Edits to a nanobody directed at the methyltransferase RsmD

A cysteine, set in a helix beside a short loop and neighbouring strands, is the most distinctive residue of the site examined here on RsmD, a bacterial 16S rRNA (guanine(966)-N(2))-methyltransferase. The binder was a nanobody (VHH) of 120 residues. All structures and binding effects described below were computed, and none was measured.

Target sequence: MKILSGKFKNQTIFFSKKFKYRPTTSIVRKSLFDALNSLENKDFLDMYAGSGMIGFEASSRGADNVTFIEMNKQHMMQIRKSAESIDFNNFNFLVRDSLRFLRKCDKYDIIFADPPYGIGNLSLLVELACKKLNPGGIFILECSKNESLAGYYKSGKFGDTQLLYWKV

Starting nanobody sequence: QVQLQESGGGLVQPGGSLRLSCAASGSGLFILAMGWYRQTPGNQRELVATIALGNITKYADSLKGRFTISRENAENTVYLQMNSLKPEDTAIYYCKYEIVREELGLQEYWGQGTQVTVSS

Computed backbone of the complex, before any changes:
């Protein structure tokens, strides 16, 4: 998979077919980052990071700081490996449960989450993430198109998935 | 337990104004969105206005600046200011809250409904 735009445009991010994570498509990534405008001076959190594709795209598009949260140690090792080829000094890599991290973490300007399907309790994730946004911050959730949530100001559908956006 | 208290409805002449209010009681509420809907006999409830986090508002197109939704966070209260009222605005108006409850997930709460009647 390749970074679509910015400083690291066309840089390859590797992922293993052995890993059972759902990579975000280029169409979804383009839609997401077009909706976010400038990332300059923004702290970006990539939760349930998987391959790290979203966090790497954010770094390429000018985010000041990018934090990856991924509970699977082998997925995180792959994220670190991909990061070695990217000339960016402000990556943070945390092997953590995403909800536990949200309860005690600092605030961010942009939080993205792509949790595993079928878990339920997405409303709790929305609450916790929105409480950890700086003023004017944006939380984005990628979830099944069939999820019914409230309070978002923007949405987009892409096959079986959707992006939902909250702003505080 | 969450309770909603609506007020402000009634009878008004065409061109008049009303302000509806709806307060949610309870502790530890995380309110994702608040709104107003209205219903005439034989029809489905229709959206009037919503207000979400960041004070982001949405209005039904037909109301074109006659109605204004606002909120008071300290008291968990949503308001609907209705100006230049017309007979076609006659309906039962319902407030709606969308609240995250830790053990129940996202829950919808509806007010009892407040009659607004605009007659010459």
């Amino acid at each position: 998979m390749k970074i679509l735009s910015g400083k690291f445009k066309n840089q390859t991010i590797f992922f293993s077919k052995k890993f059972k994570y759902r990579p975000t498509t280029s169409i979804v990534r383009k839609s997401l980052f077009d909706a976010l405008n400038s990332l300059e001076n923004k702290d970006f959190l990539d939760m349930y990071a998987g391959s790290g594709m979203i966090g790497f795209e954010a770094s390429s598009r000018g985010a000041d700081n990018v934090t990856f949260i991924e509970m699977n140690k082998q997925h995180m090792m792959q994220i670190r490996k991909s990061a070695e080829s990217i000339d960016f000094n402000n990556f943070n890599f945390l092997v953590r449960d995403s909800l536990r991290f949200l309860r005690k973490c600092d605030k961010y300007d942009i939080i993205f989450a792509d949790p595993p399907y079928g878990i339920g309790n997405l409303s709790l994730l929305v609450e916790l993430a929105c409480k950890k946004l700086n003023p004017g911050g944006i939380f984005i959730l990628e979830c099944s198109k069939n999820e019914s949530l409230a309070g978002y100001y923007k949405s987009g559908k892409f096959g079986d998935t959707q992006l939902l956006y909250w702003k505080v | 337990q969450v309770q909603l208290q609506e007020s402000g409805g009634g009878l008004v002449q065409p061109g008049g104004s009303l302000r509806l209010s709806c307060a949610a009681s309870g502790s530890g509420l995380f309110i994702l969105a608040m709104g107003w809907y209205r219903q005439t006999p034989g029809n489905q409830r229709e959206l009037v206005a919503t207000i979400a986090l960041g004070n982001i508002t949405k209005y039904a197109d037909s109301l074109k600046g006659r109605f204004t939704i606002s909120r008071e966070n300290a008291e968990n209260t949503v308001y609907l200011q209705m100006n230049s009222l017309k007979p076609e605005d006659t309906a039962i108006y319902y407030c709606k809250y969308e609240i995250v409850r830790e053990e129940l997930g996202l829950q919808e709460y509806w007010g009892q409904g407040t009659q607004v009647t605009v007659s010459s």

Residues are numbered sequentially along each chain, without an antibody numbering scheme. Each step edited the running best and was compared with it, beginning with the starting nanobody.

Step 1. Leu32→Ile was made in CDR1, where the leucine lay against the target's helical Val126 and loop residue Ala150. The edit was predicted to impair binding severely and was not kept. The variant could not be placed on the target with confidence, so its contacts were unknown. Isoleucine is as large and as hydrophobic as leucine but branches closer to the backbone, which suggested that shape mattered here.

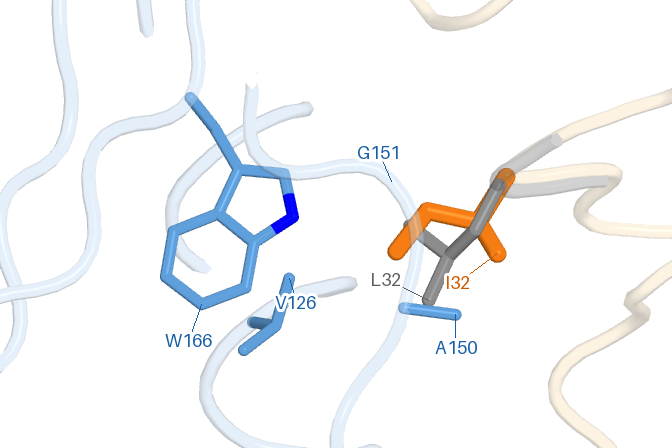
Leu32→Ile near target Val126, Ala150, Gly151 and Trp166, with the old side chain in gray, the new one in orange and target residues in blue. Each close-up shows one of several predicted models, with close polar atoms joined by dashes; only those that persist from model to model count as bonds in the text.

Step 2. Leu106→Thr changed a CDR3 residue that rested on target Leu149 and Ala150 and formed a backbone hydrogen bond to target Ser123. This substitution was predicted to impair binding, and leucine stayed. Threonine preserved the backbone bond and added another hydrogen bond to Ser123, but it no longer packed against Leu149 or Ala150. Binder Leu32 also lost touch with target Val126. The polar gain apparently did not repay the lost hydrophobic contact.

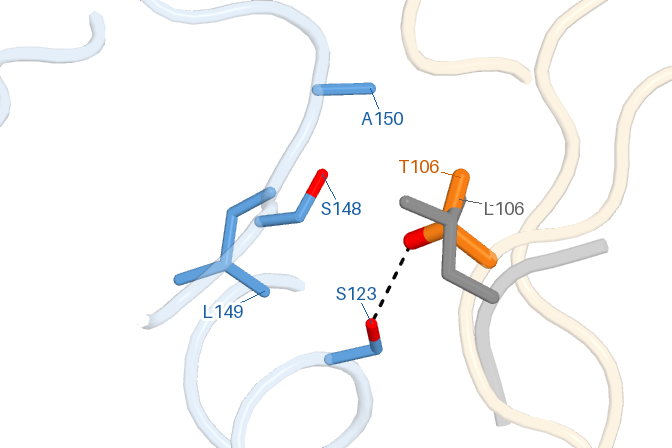
Leu106→Thr with target Ser123, Ser148, Leu149 and Ala150.

Step 3. Leu53→Trp replaced the CDR2 leucine that contacted the target's helical Cys130 and strand residue Val168. A large impairment of binding was predicted, and the edit was dropped. No reliable bound structure emerged. The rigid indole ring may have been too bulky for the space between helix and strand.

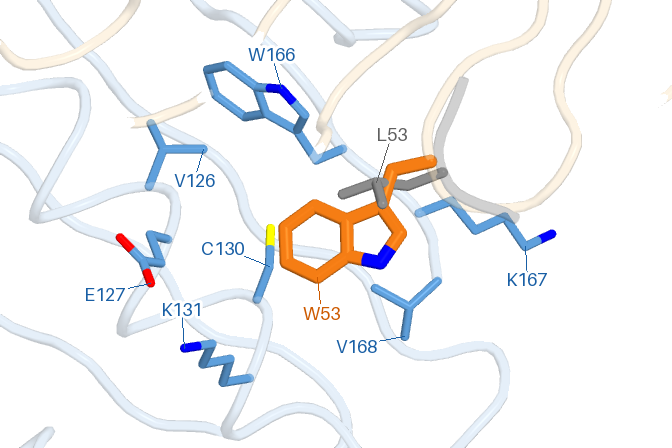
Leu53→Trp, laid onto the earlier design's pose, with target residues including Val126, Cys130, Trp166 and Val168.

Step 4. Leu53→Val put a smaller side chain at the same position, facing target Cys130 and Val168. It too was predicted to impair binding greatly and was discarded. The binding mode was again uncertain. Valine may have been too short to reach these partners, and together with the tryptophan result this pointed to a narrow tolerance for size and shape.

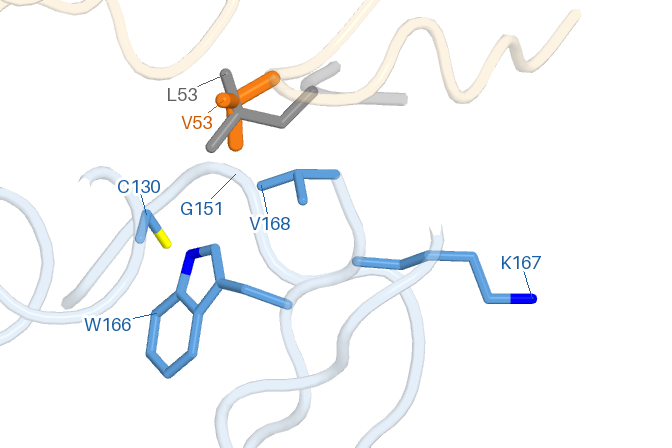
Leu53→Val with target Cys130, Gly151, Trp166, Lys167 and Val168.

Step 5. Leu106→Phe introduced an aromatic ring in place of the leucine beside target Ser123, Leu149 and Ala150. The change was predicted to impair binding, so the running best stood. Phenylalanine packed against those residues and reached target Val126, while binder Phe30 gained contact with target Cys130. However, the backbone hydrogen bond to Ser123 disappeared, and binder Leu32 and Ala52 parted from target Val126 and Gly151, respectively. The ring seemed to fit only by shifting the surrounding interface.

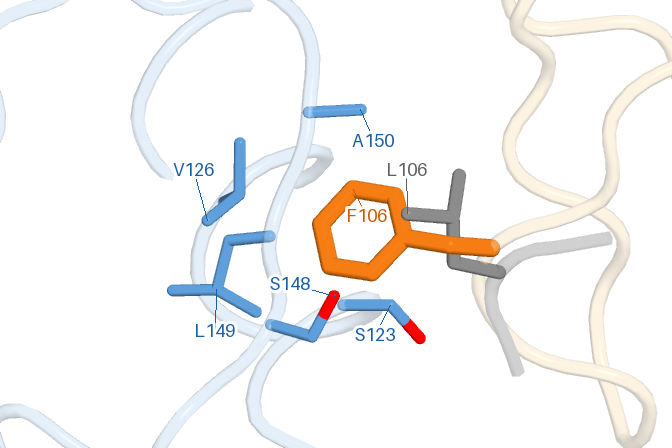
Leu106→Phe with target Ser123, Val126, Ser148, Leu149 and Ala150.

Step 6. Gly105→Met added a side chain to a CDR3 position that only grazed target Ser123. The edit was predicted to impair binding sharply and was set aside. With no dependable model of the complex, the cause remained open. Glycine permits backbone angles that other residues disfavor, and the loop may have needed them to present the adjacent Leu106, or there may simply have been no room for methionine.

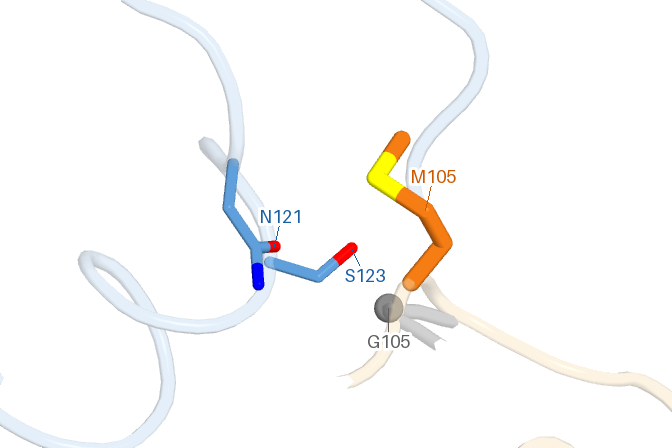
Gly105→Met with target Asn121 and Ser123.

Step 7. Glu98→Leu exchanged a charged CDR3 residue, which lay against target Ala150, for a hydrophobic one. Leucine was predicted to impair binding by a wide margin, and glutamate was retained. The variant had no well-defined position on the target. The original contact did not explain this result, since alanine would ordinarily suit a nonpolar partner. The glutamate may have helped to hold the nanobody's own loops in shape.

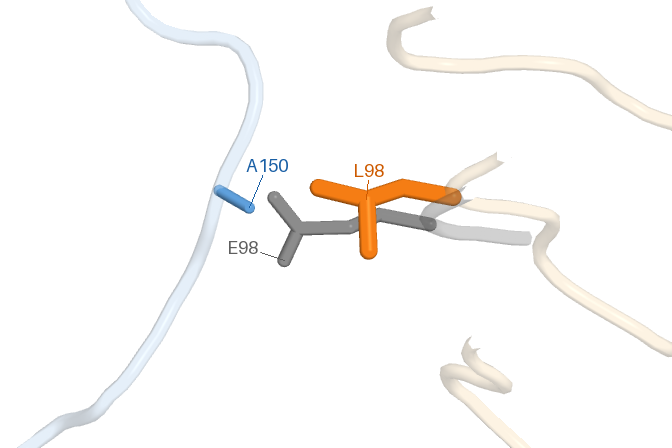
Glu98→Leu with target Ala150.

Step 8. Leu106→Tyr placed a phenol ring where leucine covered target Leu149 and Ala150 and bonded through its backbone to target Ser123. This edit was predicted to impair binding heavily and was rejected. No trustworthy arrangement of the two chains was obtained. Tyrosine presumably shared the bulk problem of phenylalanine, with the added cost of bringing a hydroxyl group to a largely nonpolar patch.

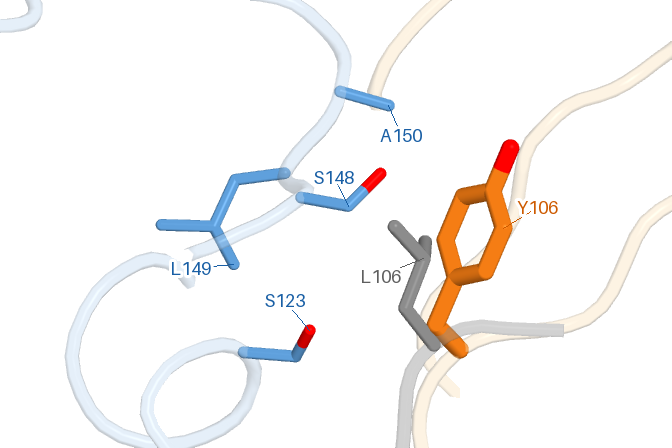
Leu106→Tyr with target Ser123, Ser148, Leu149 and Ala150.

Step 9. Leu106→Lys substituted a long, positively charged side chain for the same leucine, next to target Ser123, Leu149 and Ala150. The prediction was a severe impairment of binding, and the starting nanobody remained the running best. The complex could not be modelled with confidence. None of leucine's partners offered a negative charge, so partial burial of the lysine would probably have been costly.

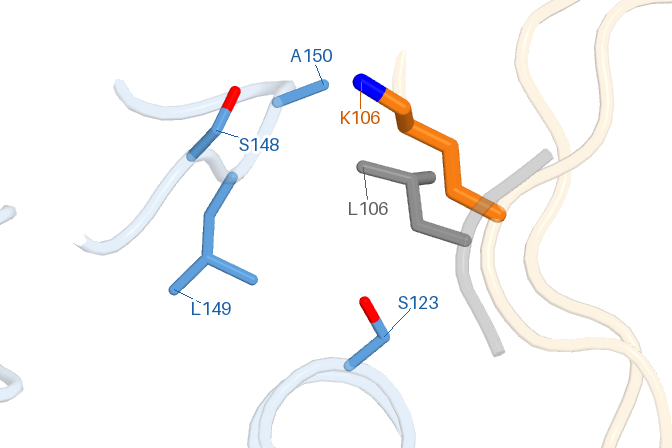
Leu106→Lys with target Ser123, Ser148, Leu149 and Ala150.

Step 10. Gly54→Ala added a methyl group in CDR2, where the glycine formed a backbone-to-backbone hydrogen bond with target Lys167. The edit was predicted to improve binding, and the variant became the running best. Alanine packed against target Lys167 and Val168, although the hydrogen bond was no longer seen. A small nonpolar contact with this strand, perhaps helped by a stiffer loop, evidently outweighed that loss.

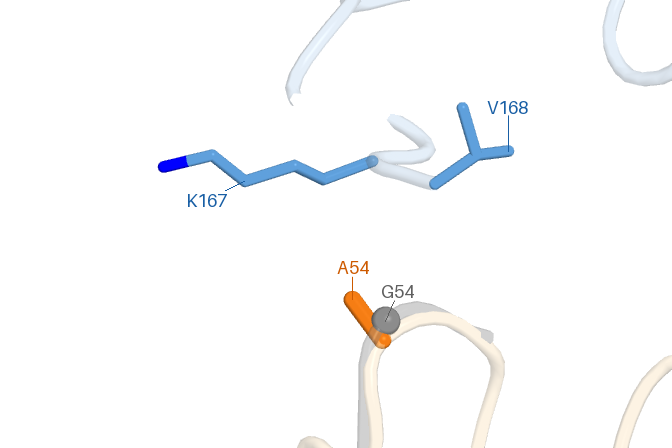
Gly54→Ala with target Lys167 and Val168.

Step 11. Met34→Ser altered a CDR1 residue that had no persistent contact with the target. Predicted binding was essentially unchanged, and the running best kept its methionine. Serine likewise stayed clear of the target, which probably accounted for the neutral result. This position usually points into a nanobody's core, so the outcome should not be read as evidence that folding stability was unaffected.

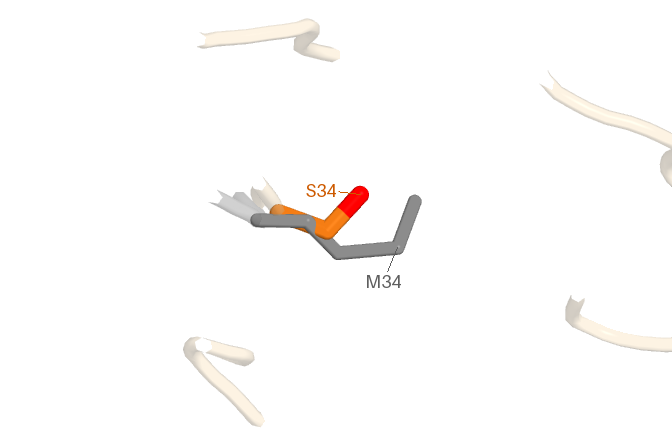
Met34→Ser, with no target residue close enough to be drawn.

Step 12. Ala33→Leu enlarged a CDR1 side chain that made only marginal contact with target Gly151. Leucine was predicted to improve binding and was carried forward, giving a running best with Gly54→Ala + Ala33→Leu. The new side chain settled against target Ala150 and Gly151. These small residues leave the loop surface accessible, and leucine probably filled space that alanine had left empty.

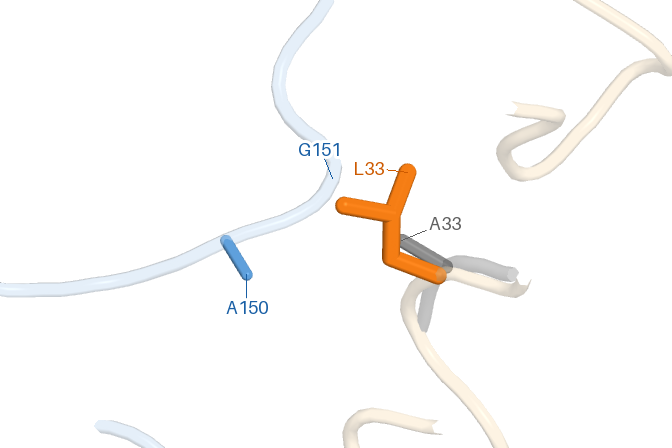
Ala33→Leu with target Ala150 and Gly151.

Step 13. Leu106→Phe was repeated on the new running best, in which leucine still packed against target Leu149 and Ala150 and hydrogen-bonded to target Ser123 through its backbone. This time the edit was predicted to impair binding greatly, and it was again dropped. Unlike in step 5, no convincing bound structure was found. The fuller interface may have been less able to shift around the ring.

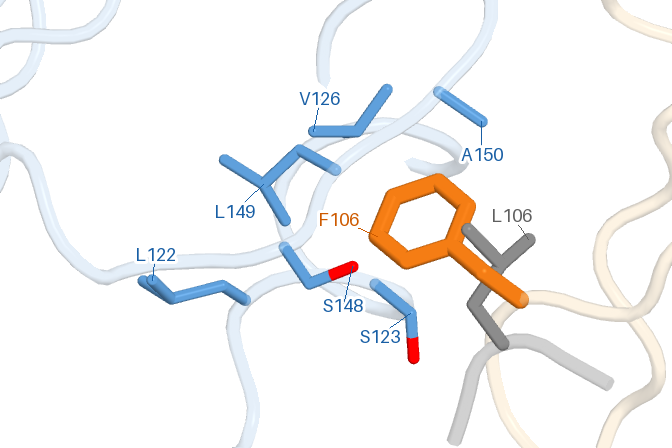
Leu106→Phe with target Leu122, Ser123, Val126, Ser148, Leu149 and Ala150.

Step 14. Leu33→Gly removed the CDR1 side chain that covered target Ala150 and Gly151. Its removal was predicted to impair binding strongly, and Leu33 was retained. Glycine made no lasting contact with the target. The order of leucine over both alanine and glycine supported the idea that this position needed enough nonpolar bulk to reach the loop, although glycine may also have loosened CDR1.

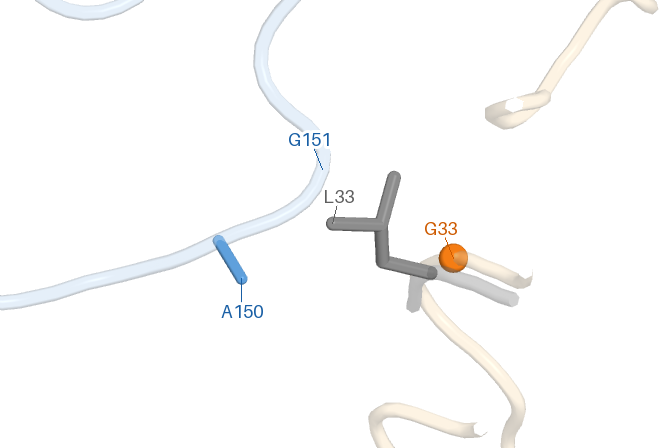
Leu33→Gly with target Ala150 and Gly151.

Step 15. Ile56→Val shortened a CDR2 side chain that, in the running best, lay against target Tyr153. The edit made no appreciable difference to predicted binding and was not adopted. Valine maintained the Tyr153 contact and also touched target Lys167. Both side chains are hydrophobic and β-branched, and the extra carbon of isoleucine appeared to contribute little.

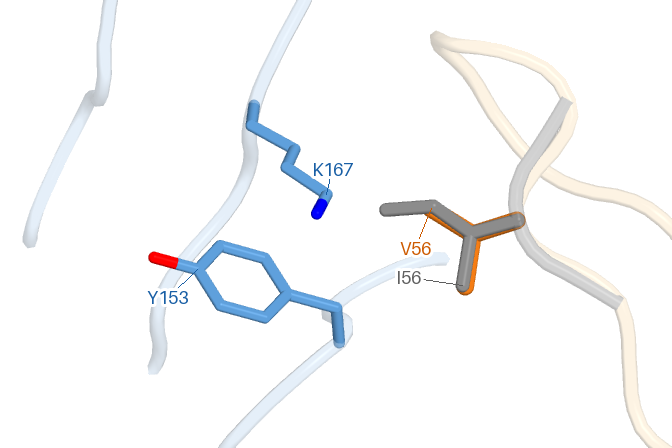
Ile56→Val with target Tyr153 and Lys167.

The best design overall was that of step 12, carrying Gly54→Ala + Ala33→Leu. It was predicted to bind far better than the starting nanobody, and its interface was modelled with confidence.

Final nanobody sequence: QVQLQESGGGLVQPGGSLRLSCAASGSGLFILLMGWYRQTPGNQRELVATIALANITKYADSLKGRFTISRENAENTVYLQMNSLKPEDTAIYYCKYEIVREELGLQEYWGQGTQVTVSS

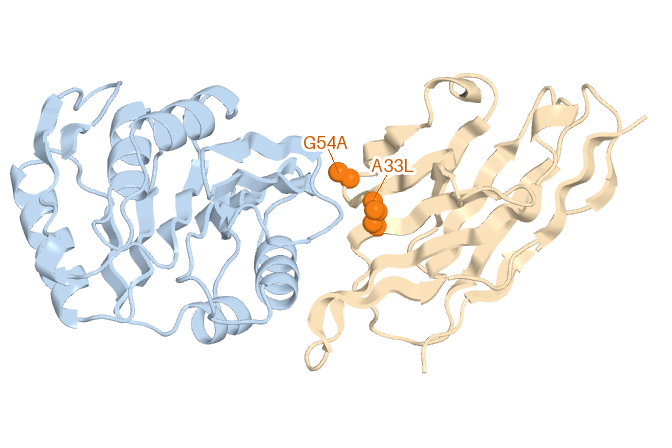
The whole final complex, with the target in pale blue, the binder in pale orange and the side chains that differ from the start as orange spheres.

The predictions favored a binder that covered the target's Leu149–Gly151 loop and the adjoining helix and strands with closely fitted aliphatic side chains. Leucine was preferred at binder position 32 against Val126 and Ala150, at 33 against Ala150 and Gly151, at 53 against Cys130, and at 106 against Leu149 and Ala150, where its backbone also bonded to Ser123. Alanine suited position 54 beside target Lys167 and Val168, while either isoleucine or valine served at 56 against target Tyr153. Binder Glu98 and Gly105 were better left in place, although each was tested against only one alternative.

Other contacts in the final model were never tested by an edit. Binder Phe30 lay against target Glu127 and Lys131, Ala52 against target Gly151, and Val100 against target Ser123 and Glu127. Binder Glu102 formed a salt bridge with target Arg103, made a backbone hydrogen bond to Asn121 and touched Leu124.

The predictions disfavored β-branched replacements at binder positions 32, 53 and 106, aromatic rings at 53 and 106, a positive charge at 106, and loss of the side chain at 33. Added nonpolar bulk was favored only at 33 and 54, where a very small residue had apparently left room beside the target.